The target was cysteine methyltransferase from Eubacteriales.

Target sequence: MNKEEIIEYCLTLKNTYKDCPFSDDFESVTMKHCENKKWFALLMNVNERLYLNIKTDPNYSDILRNTYDYIIPAYHMNKEHWNTIIVDEKVDKTLVKELIEQSYQLTR

Starting antibody Fv, numbered sequentially along each chain: VH: QVQLVQSGAEVKKPGASVKVSCKASGYTFTGNYMHWVRQAPGQGLEWMGRISPDTGATKYAPRLQDRVTMTRDTSTSTVYMELSSLRSEDTAVYYCARSDSRGLGYWGQGTTVTVSS VL: DVVMTQSPLSLPVTLGQPASISCKSSQSVVYDEGYIGLNWFQQRPGQSPRRLIYWASDRDSGVPDRFSGSGSGTDFTLKISRVEAEDVGVYYCMQTYETPLTFGQGTRLEIK

Structure prediction before any mutation:
């Protein structure tokens, strides 16, 4: 799965838009709700890897991190249960889309 | 590996202009802003501005905006900084630096510009 | 413009002892996404600046773990747990939150 596929999927969700989150970086992309301007997905390159940050249910978050080696805690998020998916060609596309949709619902 | 290689030292008279180049390699040149930062002898660091190599769009420090011009050449992966109407206070080492979400991680070796009467 | 204020400006340290450098911003440099637009740089004599810390607390590649960053909002700290001779130089904080990018005045670290 690649960056463009993820952005395209996020923007199929109702009343969403993309934005540049950082002042001096146009590479990173945040996907937001139009109504409340809250973000539900953040794409960035970190150490030559594509990171996708999404919000998950706390109980599911523990299961995900214990099941998949490419799902790690998002270290720079505040008190909310945000996780990082390290995205490459090997990730389960169905799982990634499910997690994006969960994040979308959790941030409404 | 990311490299930023700058042009050589310059000696200029007051009132002249200087154009410093910064050649990038080891990454997609159009993917990141390029910044210029200068440092006068014995002084701190001063941000001069940035350019998008993708669009050519620029943003300059307000103190310098009347005298600084930044351009790029995508065919050579090179960014240029030109400073006009030079004064002795413009004597400095000039650095190019690449940014991403983490800030200014990669710096050129610096170009010494000496302005003397 | 965001003003970055460092203290101390001169920091003589006994070899092997800890060092601490403060940086304060005139406004918050925290993005809505929770990332902190703050770098720490080391500049050794005659060299280009080298990034040590990004996002206030994350060490850059190849930076020894005796360097640590902390803080949020407007108050930031760089610590060196045990100063080595190679740590001599000037240390700068910089905010990346908004343009113009602004640096602290620098802290000159010397072995006494």

None of these designs was made or tested, so every structure and binding effect is a prediction.

## Mutant 1: heavy-chain S52N

Heavy-chain S52N was predicted to stabilize binding and was carried forward. Serine in CDR-H2 had only grazed target Phe26, whereas asparagine rested against it, as did the neighbouring heavy-chain Pro53. The longer side chain probably helped this loop cover the aromatic ring.

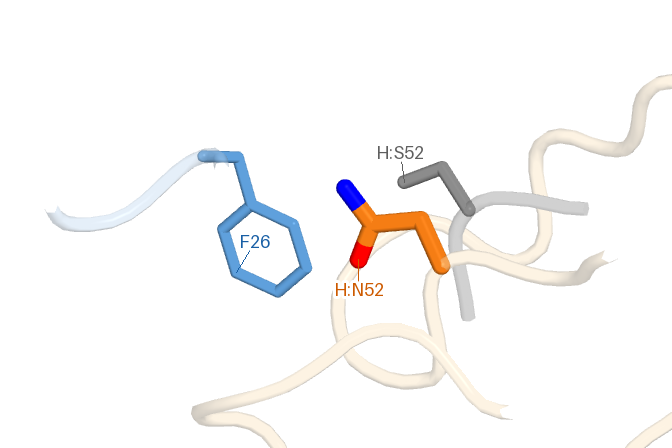
Heavy-chain S52N beside target Phe26, with the old side chain in gray, the new one in orange and the target in blue. In every panel, a dashed line is a polar contact in that particular model; the discussion ignores those that don't recur across predictions.

## Mutant 2: heavy-chain R102K + light-chain Y35F

Heavy-chain R102K + light-chain Y35F worsened modelled binding and was set aside. Lysine in CDR-H3 kept the hydrogen bond to target Asn47. Phenylalanine in CDR-L1 stayed against target Phe22, Leu42, Met44, His76 and Met77 and added Tyr75, while light-chain Tyr31 lost target Pro21. These small differences did not clearly explain the decline.

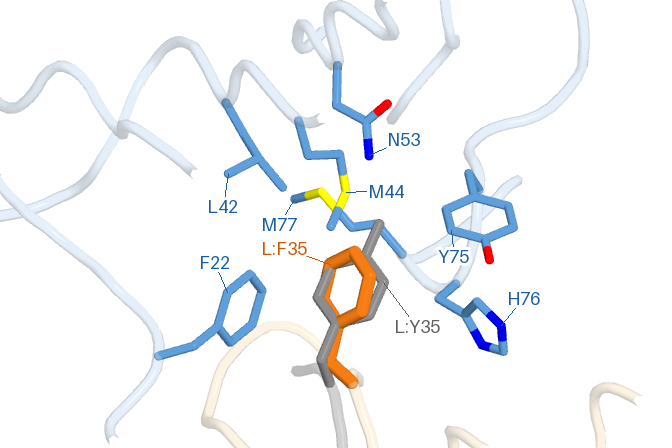
Light-chain Y35F among target Phe22, Leu42, Met44, Asn53, Tyr75, His76 and Met77.

## Mutant 3: heavy-chain S99E

For predicted binding, heavy-chain S99E was very harmful. Serine in CDR-H3 had touched target Asp24 and hydrogen-bonded to its backbone, but the mutant could not be placed reliably. Glutamate plausibly brought both crowding and charge repulsion to this acidic loop.

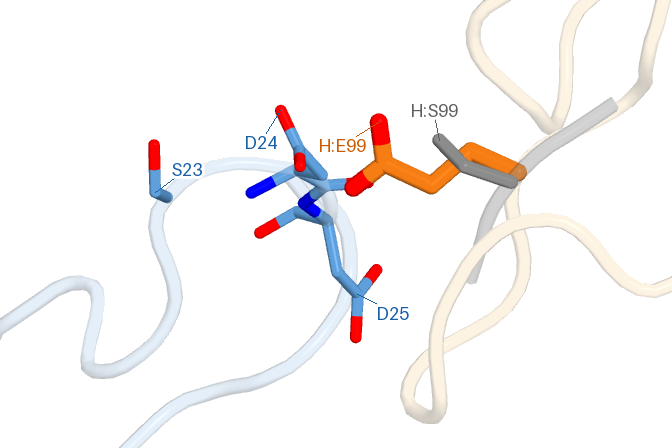
Heavy-chain S99E laid onto the earlier pose, near target Ser23, Asp24 and Asp25.

## Mutant 4: light-chain E33L

The light-chain E33L mutant was predicted to bind about as well as the best design so far and was not kept. Glutamate in CDR-L1 had touched target Pro21 and Trp39; leucine also reached Phe22, Thr30 and Leu42. The wider hydrophobic contact brought no evident benefit.

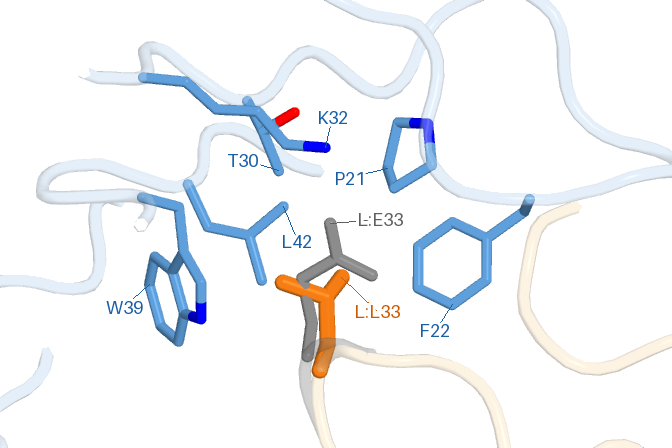
Light-chain E33L near target Pro21, Phe22, Thr30, Trp39 and Leu42.

## Mutant 5: light-chain L101F

Against the best design so far, light-chain L101F had better computed binding and was retained. Leucine in CDR-L3 had scarcely reached target Asp24, while phenylalanine lay against both Ser23 and Asp24. That aspartate also gained hydrogen bonds from light-chain Thr96 and the heavy-chain Gly103 backbone, suggesting that the ring helped seat it between the chains.

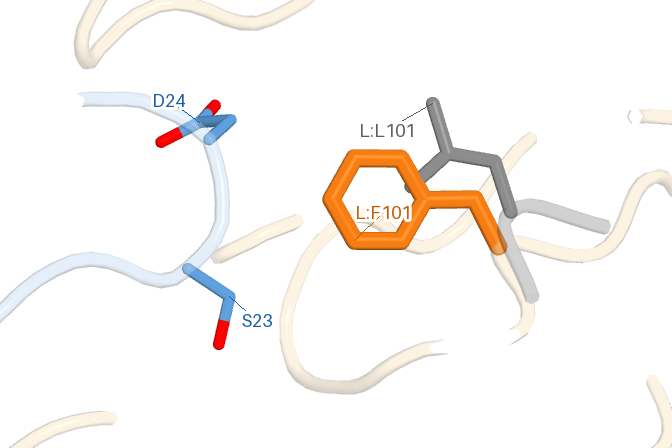
Light-chain L101F beside target Ser23 and Asp24.

## Mutant 6: heavy-chain D100A + light-chain Y35V

With heavy-chain D100A + light-chain Y35V, the antibody was expected to bind less tightly. Alanine in CDR-H3 gave up only marginal contacts, but valine retained just Phe22 from the largely hydrophobic target patch that tyrosine had covered. Light-chain Asp58 also lost its hydrogen bond to target His76. The missing ring was a plausible cause, although neither mutation was tried alone.

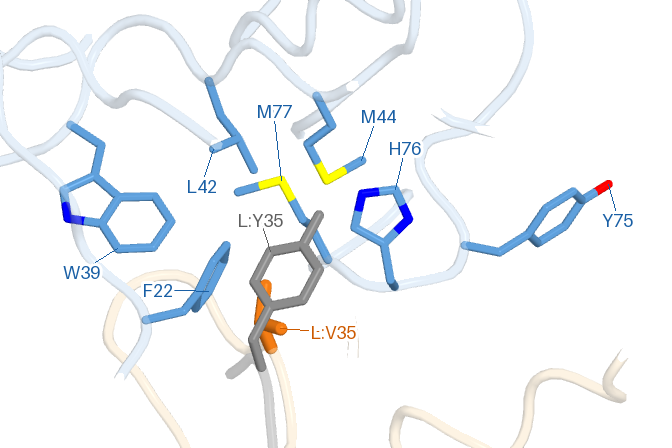
Light-chain Y35V with target Phe22, Trp39, Leu42, Met44, His76 and Met77.

## Mutant 7: heavy-chain S99L + R102K

Heavy-chain S99L + R102K was predicted to be strongly destabilizing for binding. Serine had hydrogen-bonded to the target Asp24 backbone, and arginine had engaged target Val46 and Asn47. No dependable pose emerged. Leucine may have been too bulky for the serine's place, but its effect could not be separated from the lysine's.

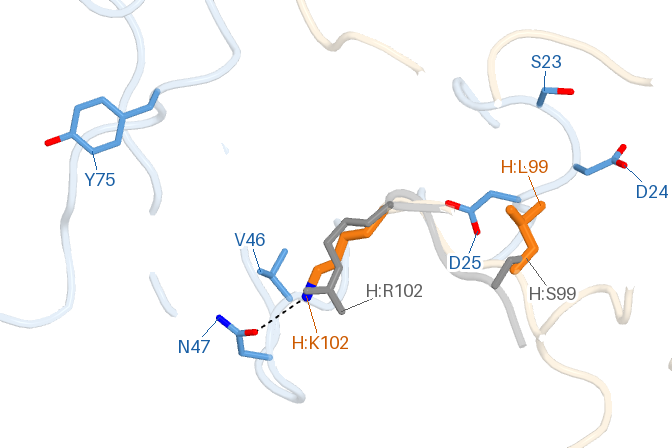
Heavy-chain S99L + R102K with target Ser23, Asp24, Asp25, Val46 and Asn47.

## Mutant 8: heavy-chain G103N

Heavy-chain G103N weakened modelled binding. This CDR-H3 position lost its backbone hydrogen bond to target Asp24, and the antibody shifted. Heavy-chain Tyr33 found new hydrogen bonds, but heavy-chain Arg50 lost its bond to target Ser23 and heavy-chain Pro53 left target Phe26. The earlier pose probably had little room for a side chain here.

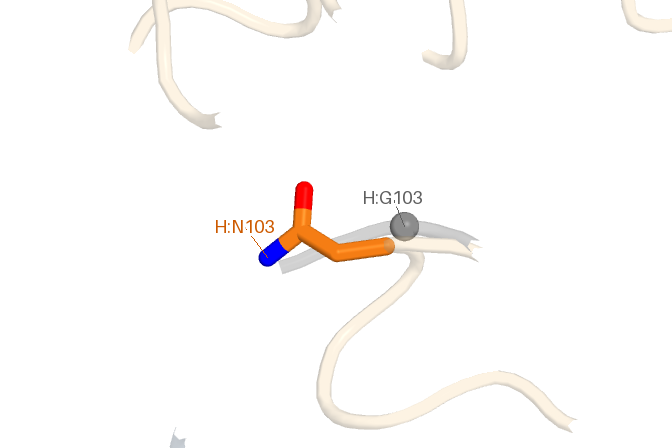
Heavy-chain G103N, with the old binder laid onto the new pose and no target residue close enough to draw.

## Mutant 9: heavy-chain Y33L + light-chain F101H

For computed binding, heavy-chain Y33L + light-chain F101H was highly damaging. Leucine in CDR-H1 kept target Asp24 and Phe26 but lost Asp25, while histidine left target Ser23 and hydrogen-bonded to Asp24. That aspartate gained a salt bridge with heavy-chain Arg50 but lost its bonds to heavy-chain Gly103 and light-chain Thr96. The new polar contacts apparently could not replace the arrangement around the two larger rings.

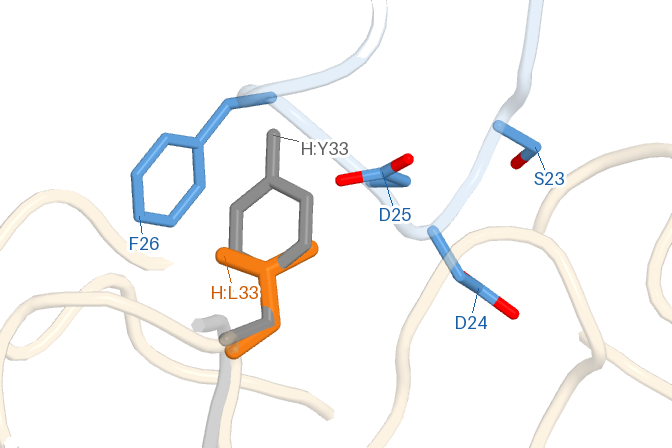
Heavy-chain Y33L beside target Ser23, Asp24, Asp25 and Phe26.

## Mutant 10: heavy-chain N52S

The heavy-chain N52S mutant was predicted to bind worse, so asparagine stayed. Restoring serine left only a glancing contact with target Phe26, and heavy-chain Pro53 lost that ring too. This reversal supported the interpretation of the first mutant.

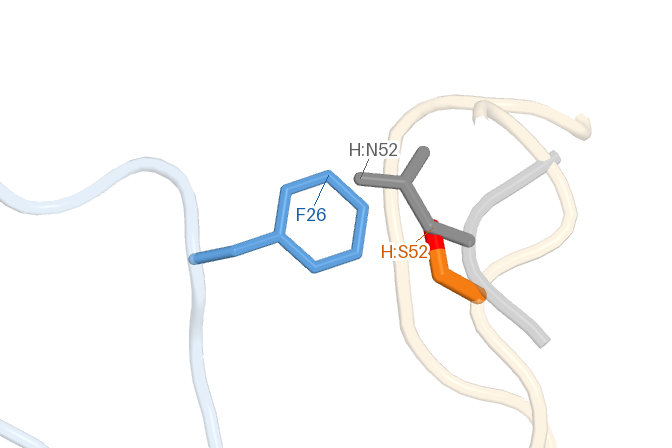
Heavy-chain N52S beside target Phe26.

## Mutant 11: light-chain Y97L

Compared with the best design so far, light-chain Y97L was about equivalent in modelled binding and was not adopted. This CDR-L3 position hydrogen-bonded to target Ser23 through its backbone before and after, which probably explained the tolerance. Light-chain Thr96 lost its bond to target Asp24, while light-chain Glu33 gained one to the target Trp39 backbone.

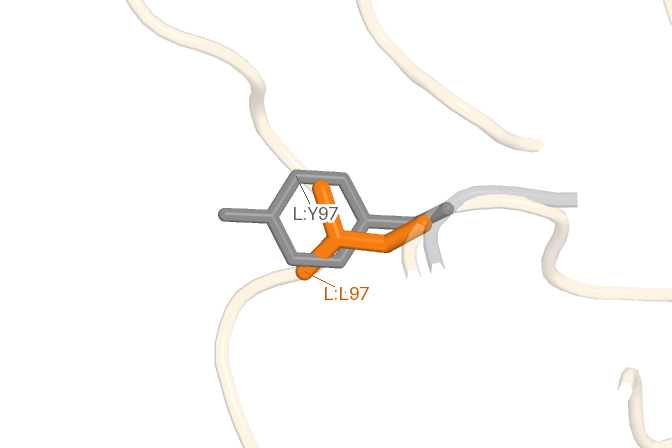
Light-chain Y97L, with no target residue close enough to draw.

## Mutant 12: heavy-chain R102K + light-chain Y35K

With heavy-chain R102K + light-chain Y35K, binding was expected to be much weaker. Arginine had contacted target Val46 and Asn47, and tyrosine had covered the patch around target Phe22 and Met44. The mutant's placement was uncertain. Burying a charge in that patch was probably costly, though the pairing left each mutation's share unknown.

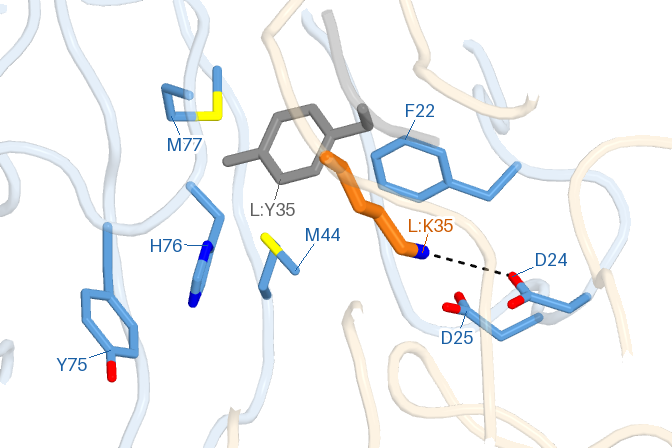
Light-chain Y35K with target Phe22, Met44, Tyr75, His76 and Met77.

## Mutant 13: heavy-chain N32D + N52G

Heavy-chain N32D + N52G greatly destabilized predicted binding. Heavy-chain Asn32 in CDR-H1 had brushed target Phe26, and heavy-chain Asn52 had leaned on it. The mutant gave no trustworthy pose. Glycine may have uncovered the ring, and aspartate may have repelled the acidic target loop.

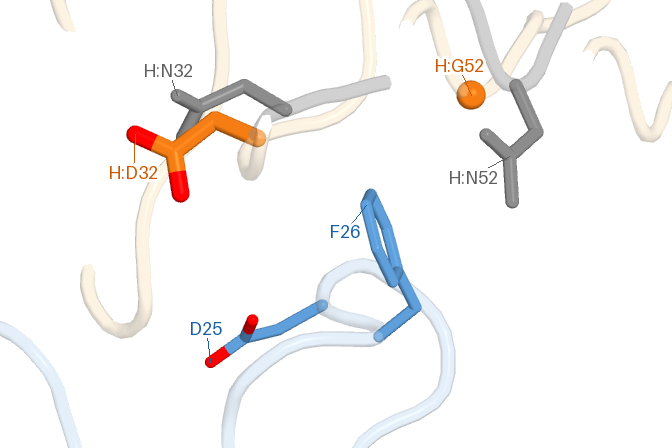
Heavy-chain N32D + N52G near target Asp25 and Phe26.

## Mutant 14: heavy-chain S99H

Heavy-chain S99H sharply worsened computed binding. Histidine touched target Asp25 instead of bonding to the Asp24 backbone. Heavy-chain Ser101 lost its packing against target Phe22 and Asp25, and heavy-chain Arg102 its bond to target Asn47. Together with the glutamate and leucine results, this suggested a tight size limit.

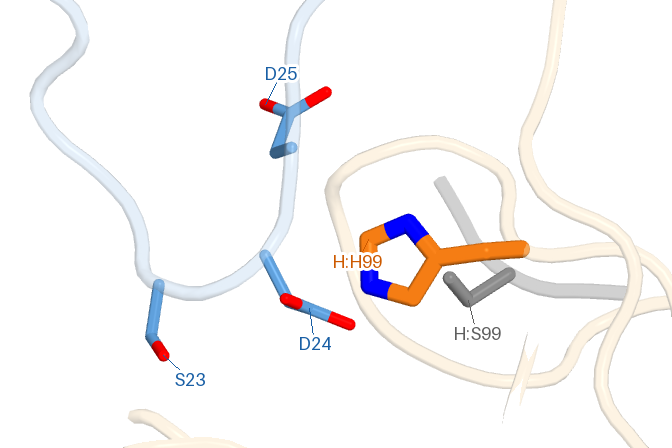
Heavy-chain S99H beside target Ser23, Asp24 and Asp25.

## Mutant 15: heavy-chain Y33F

For predicted binding, heavy-chain Y33F made little difference, and tyrosine stayed. Both rings lay against target Asp24, Asp25 and Phe26, so the hydroxyl appeared dispensable.

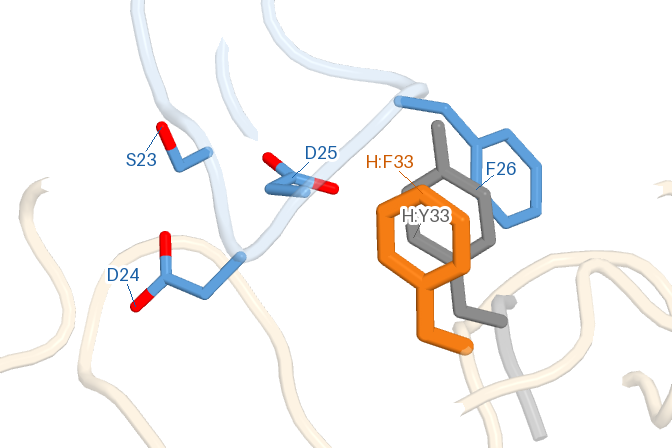
Heavy-chain Y33F beside target Asp24, Asp25 and Phe26.

## Mutant 16: heavy-chain G31L + light-chain W55Y

The heavy-chain G31L + light-chain W55Y mutant was modelled to bind about equally well and was not kept. Leucine in CDR-H1 met target Glu27, which glycine had hardly reached. Tyrosine in CDR-L2 kept target His76 but lost Met44, and heavy-chain Arg102 lost its bond to target Asn47. Gains and losses may have cancelled.

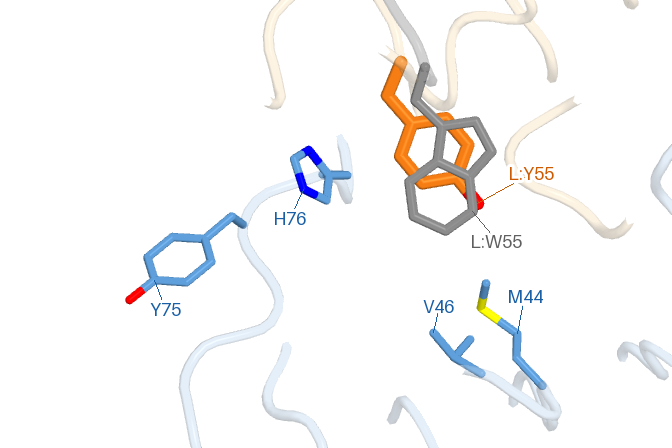
Light-chain W55Y near target Met44, Val46, Tyr75 and His76.

## Mutant 17: heavy-chain G31K + light-chain Y31V

Against the best design so far, heavy-chain G31K + light-chain Y31V had better predicted binding, and both mutations were carried forward. Lysine turned glycine's faint contact with target Glu27 into a salt bridge. Valine in CDR-L1 kept target Pro21 and Phe22 but lost tyrosine's hydrogen bond to the Ser23 backbone, while the light-chain Gly34 backbone gained one to target His76. Charge pairing plausibly helped, but neither mutation was isolated.

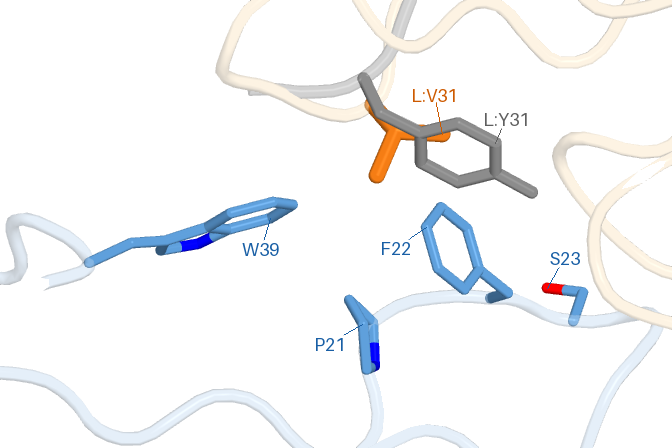
Light-chain Y31V near target Pro21, Phe22, Ser23 and Trp39.

## Mutant 18: heavy-chain S101L + light-chain Y35F

With heavy-chain S101L + light-chain Y35F, the antibody was expected to bind about as tightly, and the pair was not adopted. Leucine in CDR-H3 added target Met44 but lost the backbone hydrogen bond to Asp25, and bonds to target Asn47 and Tyr75 disappeared elsewhere. Phenylalanine preserved the tyrosine's contacts, suggesting that the ring mattered more than its hydroxyl.

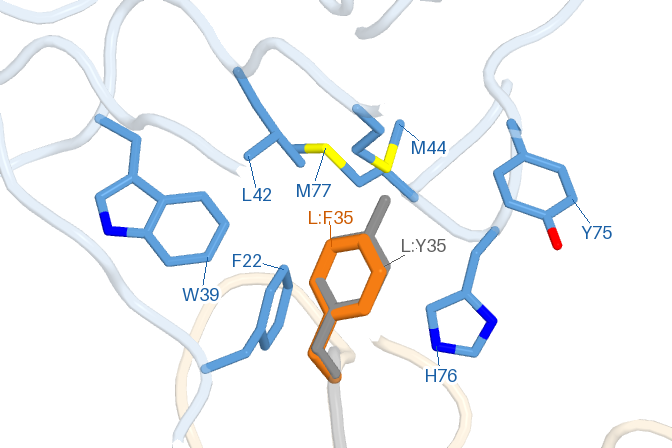
Light-chain Y35F among target Phe22, Trp39, Leu42, Met44, His76 and Met77.

## The resulting design

The best design overall was mutant 17, carrying heavy-chain G31K + S52N and light-chain Y31V + L101F. It was predicted to bind far better than the starting antibody, with a confidently modelled interface.

Final sequence: VH: QVQLVQSGAEVKKPGASVKVSCKASGYTFTKNYMHWVRQAPGQGLEWMGRINPDTGATKYAPRLQDRVTMTRDTSTSTVYMELSSLRSEDTAVYYCARSDSRGLGYWGQGTTVTVSS VL: DVVMTQSPLSLPVTLGQPASISCKSSQSVVVDEGYIGLNWFQQRPGQSPRRLIYWASDRDSGVPDRFSGSGSGTDFTLKISRVEAEDVGVYYCMQTYETPFTFGQGTRLEIK

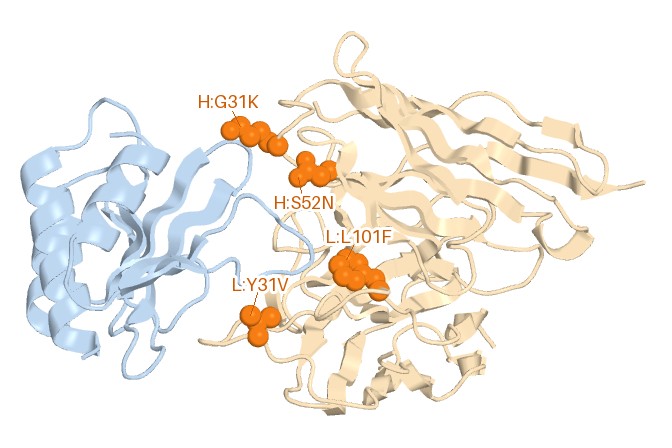
The final complex, with the target in pale blue, the binder in pale orange and side chains that differ from the start as orange spheres.

The predictions favored a close fit around the target loop from Pro21 to Glu27. Target Asp24 was best held by aromatic rings at heavy-chain 33 and light-chain 101, alongside the small heavy-chain Ser99 and Gly103. Heavy-chain Asn52 suited target Phe26. Heavy-chain Lys31 complemented target Glu27, although its benefit was seen only together with light-chain Val31. The hydrophobic patch around target Phe22, Leu42 and Met44 appeared to prefer an aromatic ring at light-chain 35.

The predictions disfavored enlarging heavy-chain 99 or 103 and shortening heavy-chain 52. Pairs that removed the ring at heavy-chain 33 or light-chain 35 also fared poorly, as did every pair containing heavy-chain R102K. Extra hydrophobic contact alone was not enough: the favored designs extended their hold on the acidic loop while preserving the hydrogen bonds from CDR-H3 to target Asp24.